# Replacements in a minibinder against an isochorismatase-like protein

The target is Isochorismatase-like domain-containing protein.

Target sequence: MLMRSDHSTLLLIDIQEKLIPAIAHGQDVVSQCVTLGTIAALLNVPVLATEQMPEKLGFNLKAVKELCHSTLTKHHFDACSDGLVEALPEGRPHIVIAGCETHVCVMQTALSLIDAGYSLWVVADATGSRKEFDRDVALDRLREGGAQIVTVEMVAFEWLRHCKKTAFKDLQRLIK

Starting binder: MPSFNNIEEMVEYLKSLSKEELEETAKRRLEIHSSFPKKANLQFFFGGVPISKEEFEEIVKKLQ

The predicted pose of the binder on its target:
């Protein structure tokens, strides 16, 4: 099934000041999350971010904070244990998830959202872990668990659907 | 997409918009905000500025 922009929420997990320096290729992950958030803004897709224990890990990076419509503070790795399902925009069964860590908060949250009946897309090139191997194993587990594994470019074009939309040229500049 | 350092910059941005631009910006923003439920640990933003649904609505109303 293809994702639809009018059915989607973009979920950016824990892109936090004190976490990102520990993430393998962390700045690339941040850059891709910013690209996703910018595409979501162009296409009017809600963006919800999470913050794990901001008193310890800091706030989300400024570049992410500027793109989110709302932020959920959590203390469980699985954001659904801190009320994520109740915090999601209504009438939007498609979840596009990115962020850190792929094998911890991203994986646990995505699997819980699948159990809650959401359709899940995990944006592989916008996820990260301290070790690349943990990320890779988590992506395999997520696929077996019913998530669709995608790239930022795949998200951009699935949301766009039509090359004649006014947003098309702006979107192409973001993903080049 | 605009970003702001504080609420004053956000208000100045909204003031700078034409009537049509302000109506469209407000419509798009309020559609998204209204889809989110009320929740204590959920904070809302516009361009990086923390602002509630009600605060944003009030500002737009005063500018119309």
């Amino acid at each position: 099934m293809l994702m639809r922009s009018d059915h989607s929420t973009l979920l950016l997990i824990d892109i936090q000041e004190k976490l990102i320096p520990a993430i393998a290729h962390g700045q690339d992950v941040v850059s891709q999350c910013v690209t996703l958030g910018t595409i979501a803004a162009l296409l009017n897709v809600p963006v919800l971010a999470t913050e794990q224990m901001p008193e310890k890990l800091g706030f989300n990076l400024k570049a992410v904070k500027e793109l989110c419509h709302s932020t959920l503070t959590k203390h469980h790795f699985d954001a659904c244990s801190d009320g994520l399902v109740e915090a999601l925009p209504e009438g939007r069964p498609h979840i596009v998830i990115a962020g850190c860590e792929t094998h911890v908060c991203v994986m646990q949250t995505a699997l819980s959202l699948i159990d809650a009946g959401y359709s899940l897309w995990v944006v592989a090139d916008a996820t990260g872990s301290r070790k690349e191997f943990d990320r890779d194993v988590a992506l395999d587990r997520l696929r077996e668990g019913g998530a669709q594994i995608v790239t930022v470019e795949m998200v951009a074009f699935e949301w766009l659907r039509h090359c004649k939309k006014t947003a098309f040229k702006d979107l192409q500049r973001l993903i080049k | 997409m605009p970003s702001f350092n504080n609420i004053e910059e956000m208000v100045e941005y909204l003031k700078s918009l034409s009537k049509e631009e302000l109506e469209e910006t407000a419509k798009r923003r309020l559609e998204i905000h209204s889809s989110f439920p009320k929740k204590a640990n959920l904070q809302f933003f516009f361009g990086g500025v923390p602002i509630s649904k009600e605060e944003f609505e009030e500002i737009v109303k005063k500018l119309q």

All structures and changes in binding described here are computed predictions, not measurements.

## Round 1: R28P+R29Q

In the binder's second helix, Arg28 hydrogen-bonds to the backbone of target Ala41 and rests against target Asn44, while Arg29 grazes target His69.

Predicted affinity is essentially unchanged, so the starting design remains the template, the best design so far and the basis for the next round. Pro28 loses the hydrogen bond, but Gln29 forms one with target His69, which may compensate.

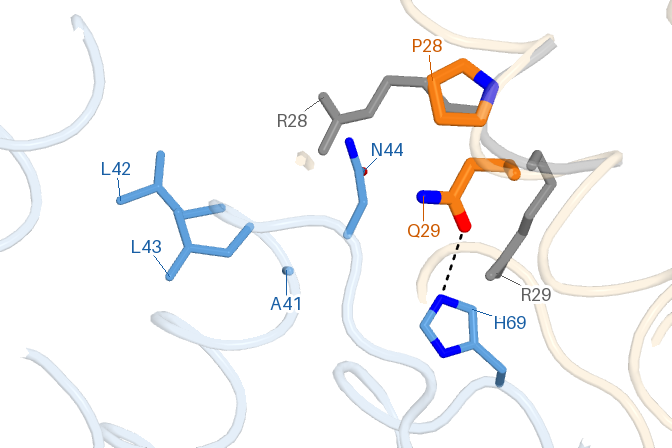
R28P+R29Q near target Ala41, Asn44 and His69, with old side chains gray, new ones orange and target residues blue. Dashes in these pictures mark polar contacts in a single prediction; the text follows the consensus of the predictions, so the two can differ.

## Round 2: N41E+L42F

Binder Asn41, in a loop, hydrogen-bonds to the backbone of target Thr73. Leu42, on the binder's first strand, lies against target Ser70, Leu72 and Ala87.

Predicted affinity decreases sharply, and the template stays. The variant cannot be placed reliably on the target, so there are no contacts to show which replacement is responsible.

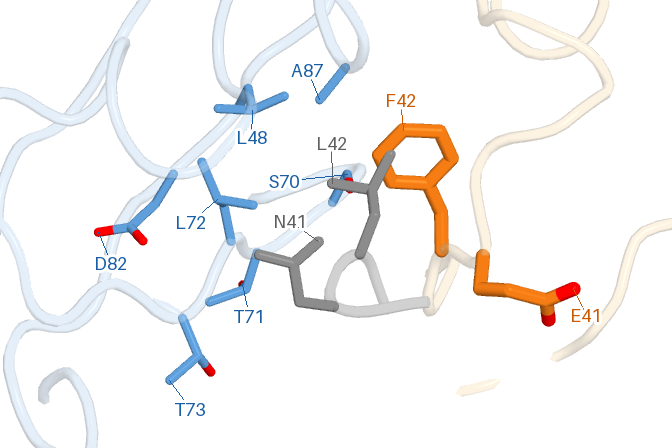
N41E+L42F beside target Ser70, Leu72, Thr73 and Ala87.

## Round 3: P37G+F45N

Both positions lie in binder loops. Pro37 touches target Ala87, while Phe45 leans on target Lys65 and Cys68 and shares a backbone hydrogen bond with target His69.

The pair brings a large increase in predicted affinity and enters the template. Gly37 now bonds backbone to backbone with target Ala87. Asn45 keeps the bond to target His69 and adds one to target Thr71. Glycine's flexibility may let the loop approach, and asparagine offers threonine a polar partner, but their contributions cannot be separated.

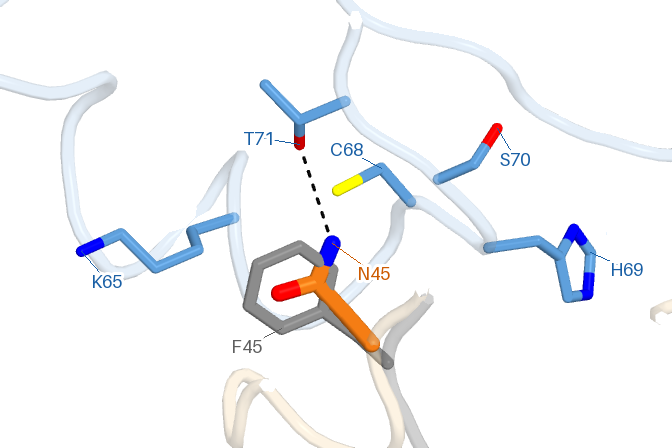
F45N with target Lys65, Cys68, His69 and Thr71.

## Round 4: L42F

In the new template, binder Leu42 nestles among target Leu48, Ser70, Leu72 and Ala87.

This replacement alone decreases predicted affinity greatly and is discarded. No dependable binding arrangement emerges. Phenylalanine is also hydrophobic, so its larger, rigid ring is the likely problem, and it could account for round 2 as well.

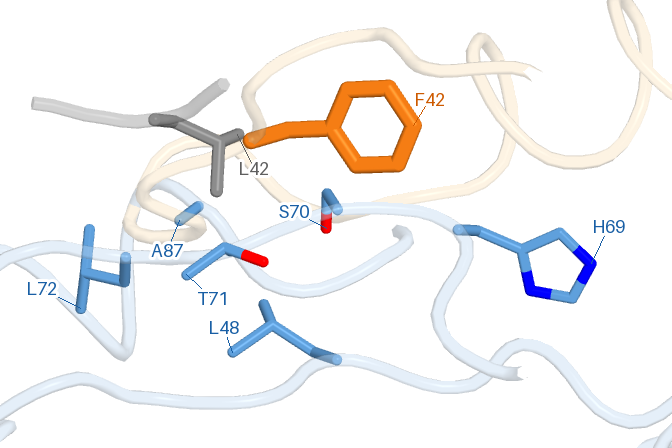
L42F laid onto the template's pose, among target Leu48, Ser70, Leu72 and Ala87.

## Round 5: F44L

Phe44, further along the binder's first strand, rests on target Ser70.

Predicted affinity increases, and Leu44 is carried forward. It only brushes target His69 and Ser70, so its own contacts do not explain the gain. A smaller side chain may let the binder settle differently: its Arg28 and Ile32 regain contacts with target Ala41 and Pro46, respectively, although its Ser35 loses a backbone bond to target Glu90.

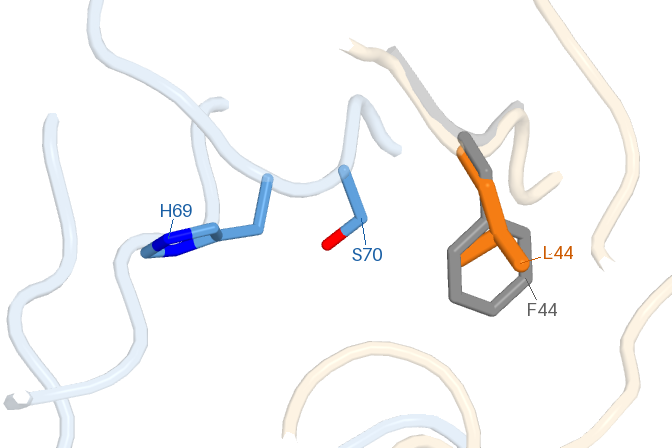
F44L next to target His69 and Ser70.

## Round 6: H33Y+K39P

His33, in the binder's second helix, skims target His69, and Lys39, in the following loop, contacts target Ala87.

The result is an increase in predicted affinity, and both replacements join the template. Tyr33 remains peripheral, while Pro39 lies against target Glu86 as well as Ala87. Proline restricts the backbone and may steady the loop, though this round does not isolate its effect.

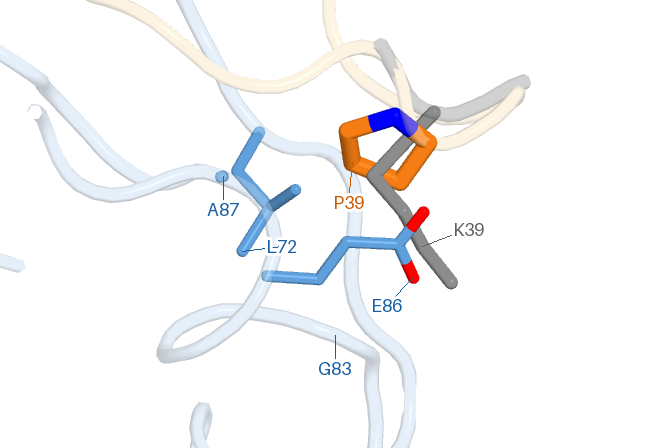
K39P near target Gly83, Glu86 and Ala87.

## Round 7: F36V+L42R

Binder Phe36 reaches from its loop across target Pro46, Leu48, His69, Ser70 and Pro89. Binder Leu42 fills the adjoining site around target Leu48 and Leu72.

Predicted affinity decreases steeply, leaving the template as it is. The variant's placement is uncertain. Valine probably covers less of the largely nonpolar surface, while arginine brings a charge to it.

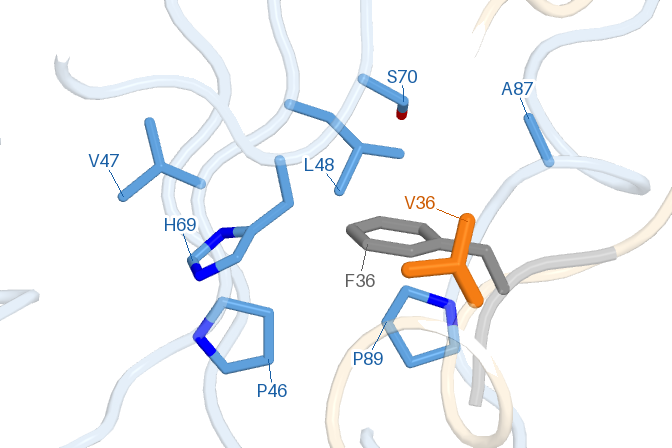
F36V against target Pro46, Leu48, His69, Ser70 and Pro89.

## Round 8: N41D+L44I

Binder Asn41 touches target Leu72 and hydrogen-bonds to the backbones of target Thr73 and Asp82. Binder Leu44 sits lightly by target His69 and Ser70.

With this pair, predicted affinity decreases, and neither replacement is kept. Ile44 makes the same faint contacts as leucine. Asp41 retains the backbone-to-backbone bond with target Thr73 but loses the other hydrogen bonds, probably because aspartate lacks the amide that donates to backbone carbonyls.

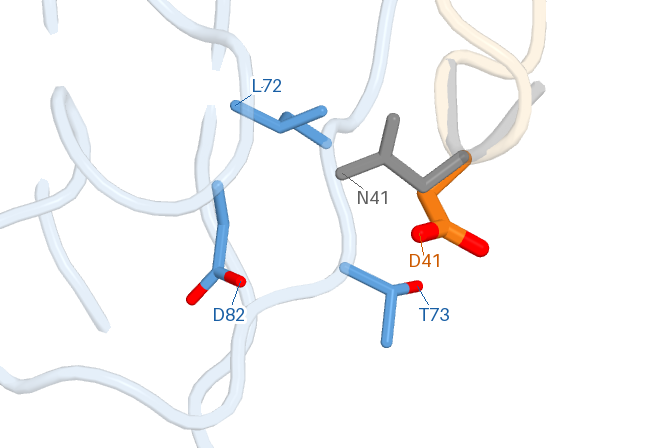
N41D with target Leu72, Thr73 and Asp82.

## Round 9: K38Y+L42F

The binder's loop residue Lys38 just reaches target Glu86, whereas its Leu42 sits among target Leu48, Ser70, Leu72 and Ala87.

A large decrease in predicted affinity rules the pair out. The model gives no trustworthy complex. L42F does this by itself in round 4, so little can be learned about Tyr38.

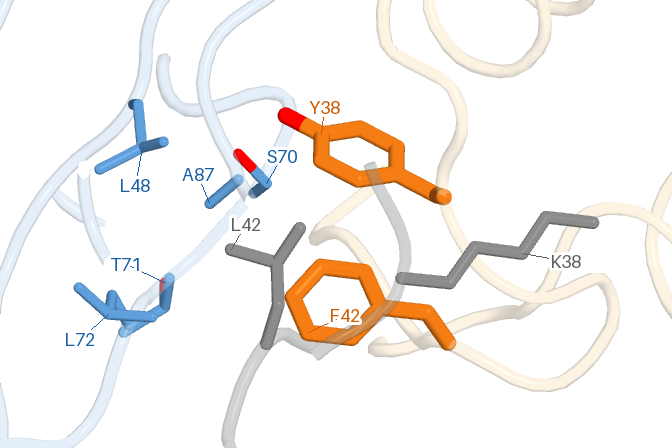
K38Y+L42F laid onto the template's pose, with target Leu48, Ser70, Leu72 and Ala87.

## Round 10: R29S+Q43Y

Binder Arg29 grazes target His69 from the helix. Gln43, on the binder's first strand, pairs its backbone with target Thr71.

Predicted affinity decreases, and the template holds. Tyr43 preserves the pairing and adds contact with target Thr71, but Ser29 has no stable partner on the target, and binder Met1 loses target Ala41 and Leu67. These losses may outweigh the added contact.

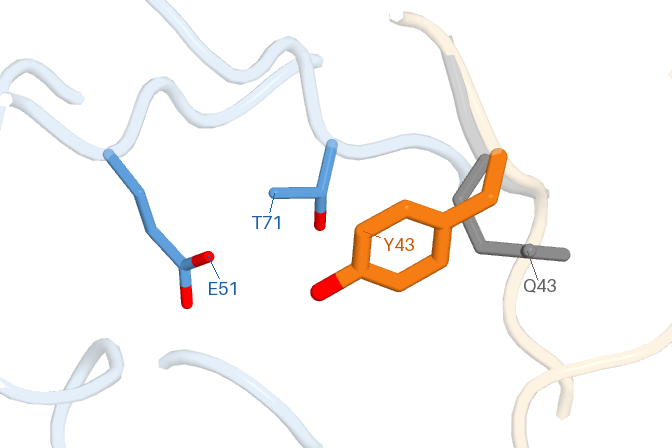
Q43Y near target Glu51 and Thr71.

## Round 11: Y33Q+L42F

On the binder's helix, Tyr33 makes glancing contact with target His69. On its strand, Leu42 occupies the site lined by target Leu48 and Leu72.

Predicted affinity decreases markedly, and the variant is set aside. As with the earlier Phe42 designs, its position on the target is unresolved, so the ring is a sufficient explanation without invoking Gln33.

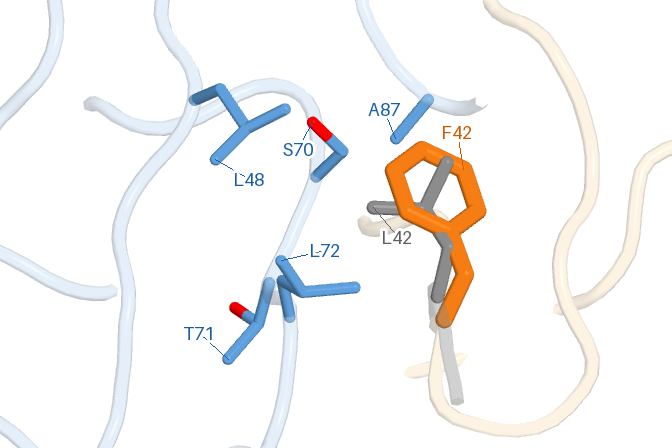
L42F amid target Leu48, Ser70, Leu72 and Ala87.

## Round 12: N41V

Asn41 ties the binder's loop to the backbones of target Thr73 and Asp82 and touches target Leu72.

Valine decreases predicted affinity, so asparagine stays. Val41 makes no hydrogen bonds to the target and scarcely reaches its Leu72, while binder Pro39 loses target Glu86 and Ala87. Together with round 8, this suggests that the amide anchors the loop.

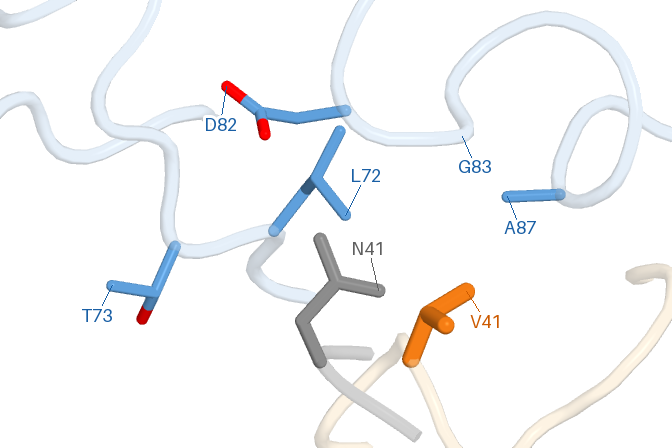
N41V beside target Leu72, Thr73, Asp82 and Ala87.

## Round 13: Y33H+P39R

Binder Tyr33, which skims target His69, reverts to histidine. Binder Pro39, against target Glu86 and Ala87, becomes arginine.

There is a decrease in predicted affinity, and the template is retained. His33 still skims the same residue. Arg39 meets target Gly83 and Ala87, much as the starting lysine does, and binder Asn41 loses target Leu72. This fits a loop steadied by proline, but the two positions again change together.

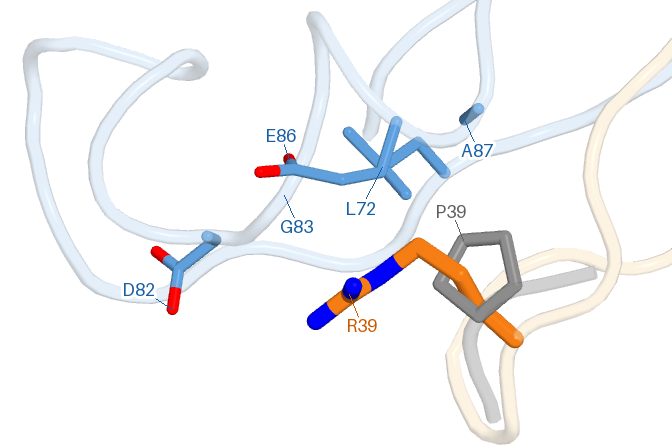
P39R with target Gly83, Glu86 and Ala87.

## Round 14: F4Y+I32E

Phe4, in the binder's N-terminal loop, has no lasting contact with the target. Ile32, in its second helix, lies against target Pro46 and His69.

Predicted affinity decreases by a wide margin, and both replacements are dropped. Tyr4 stays off the interface. Glu32 hydrogen-bonds to target His69 but gives up target Pro46. Losing that nonpolar contact is the likelier cause, although an effect of Tyr4 within the binder is possible.

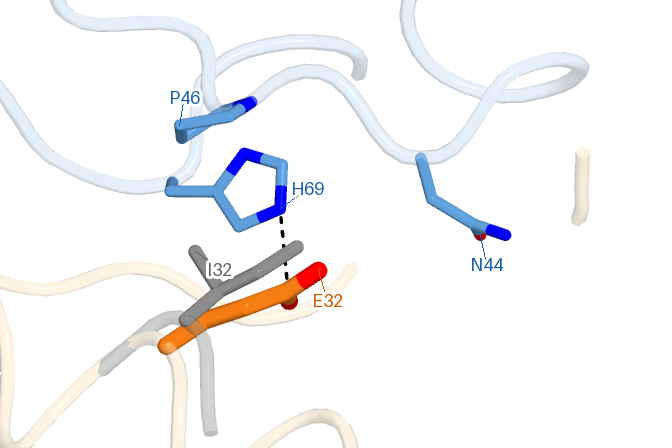
I32E near target Asn44, Pro46 and His69.

## Round 15: I32D+L42T

Binder Ile32 covers target Pro46 and His69, and binder Leu42 spans target Leu48, Ser70, Leu72 and Ala87.

The pair strongly decreases predicted affinity and is not adopted. Like glutamate, Asp32 bonds to target His69 and loses target Pro46. Thr42 retains only target Leu72. Both small polar side chains leave nonpolar surface uncovered, so both plausibly contribute.

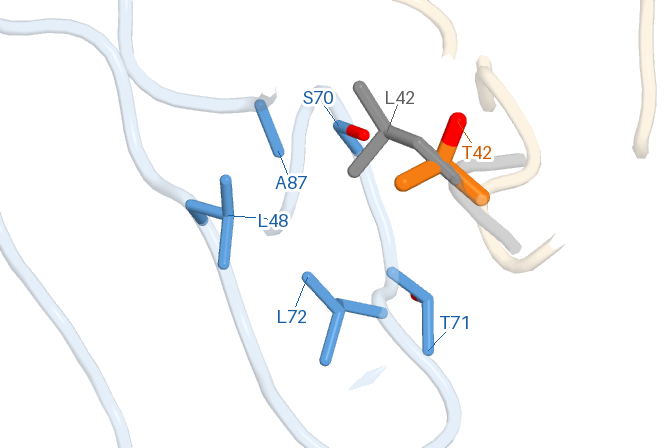
L42T among target Leu48, Ser70, Leu72 and Ala87.

## Round 16: L42R

Only binder Leu42 changes, in its site between target Leu48, Ser70, Leu72 and Ala87.

Predicted affinity decreases, and leucine remains. Arg42 merely brushes target Ser70, Thr71 and Leu72, perhaps because its flexible chain bends the charge away from the nonpolar site. The loss is milder than in round 7, implying that F36V adds to the damage there.

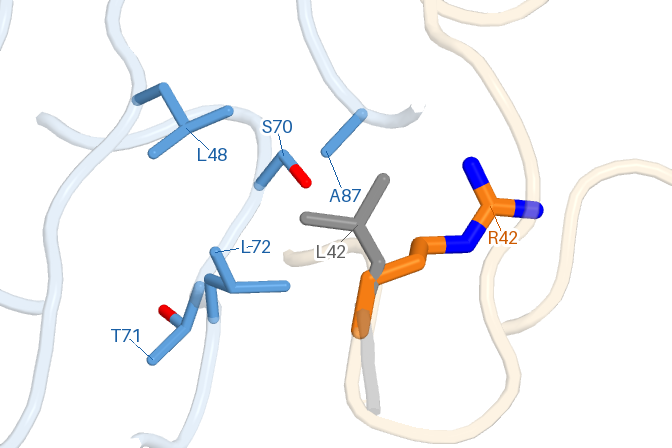
L42R with target Leu48, Ser70, Thr71 and Leu72.

## Round 17: R29Y+L44Q

From the binder's helix, Arg29 lightly touches target His69. From its strand, Leu44 brushes target His69 and Ser70.

Predicted affinity decreases, so the template stands. Tyr29 makes no persistent target contact, and Gln44 keeps leucine's faint ones. These small differences do not explain the result.

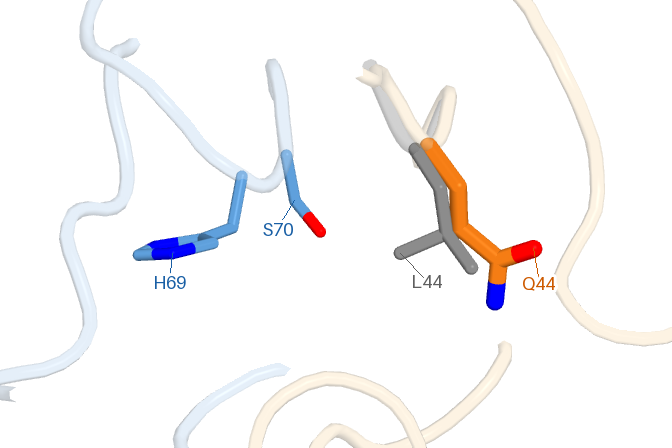
L44Q next to target His69 and Ser70.

## What the target wants from a binder

The best design is the template from round 6, carrying H33Y+P37G+K39P+F44L+F45N. Its predicted affinity is far higher than that of the starting binder, and its interface is modelled with confidence.

Final binder: MPSFNNIEEMVEYLKSLSKEELEETAKRRLEIYSSFGKPANLQLNFGGVPISKEEFEEIVKKLQ

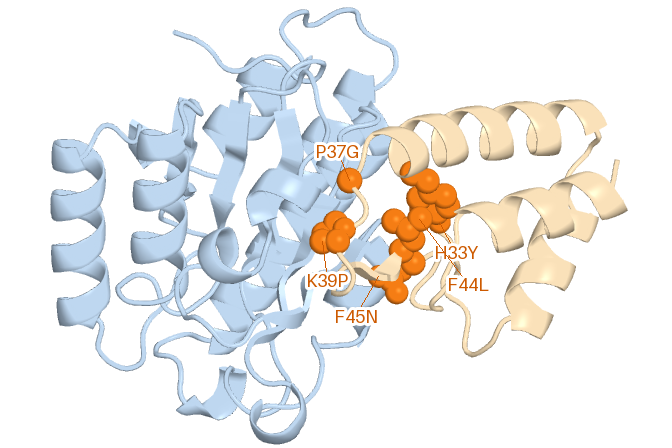
The final complex, with the target pale blue, the binder pale orange and side chains that differ from the start as orange spheres.

The predictions favor hydrophobic side chains at three binder positions: isoleucine at 32 against target Pro46, phenylalanine at 36 across target Pro46, Leu48 and Pro89, and leucine at 42 among target Leu48, Leu72 and Ala87.

Around these, they favor hydrogen bonds. The backbones of binder residues 41, 43 and 45 pair with target Thr73, Thr71 and His69, and asparagine at 41 adds bonds that aspartate and valine do not. Binder Gly37 with Asn45, and Tyr33 with Pro39, are favored as pairs, while leucine is preferred to phenylalanine at 44.

In the binder, the predictions argue against an aromatic, charged or small polar residue at 42 and against losing the amide at 41. On the evidence of paired replacements, they also disfavor an acidic residue at 32 and a smaller side chain at 36.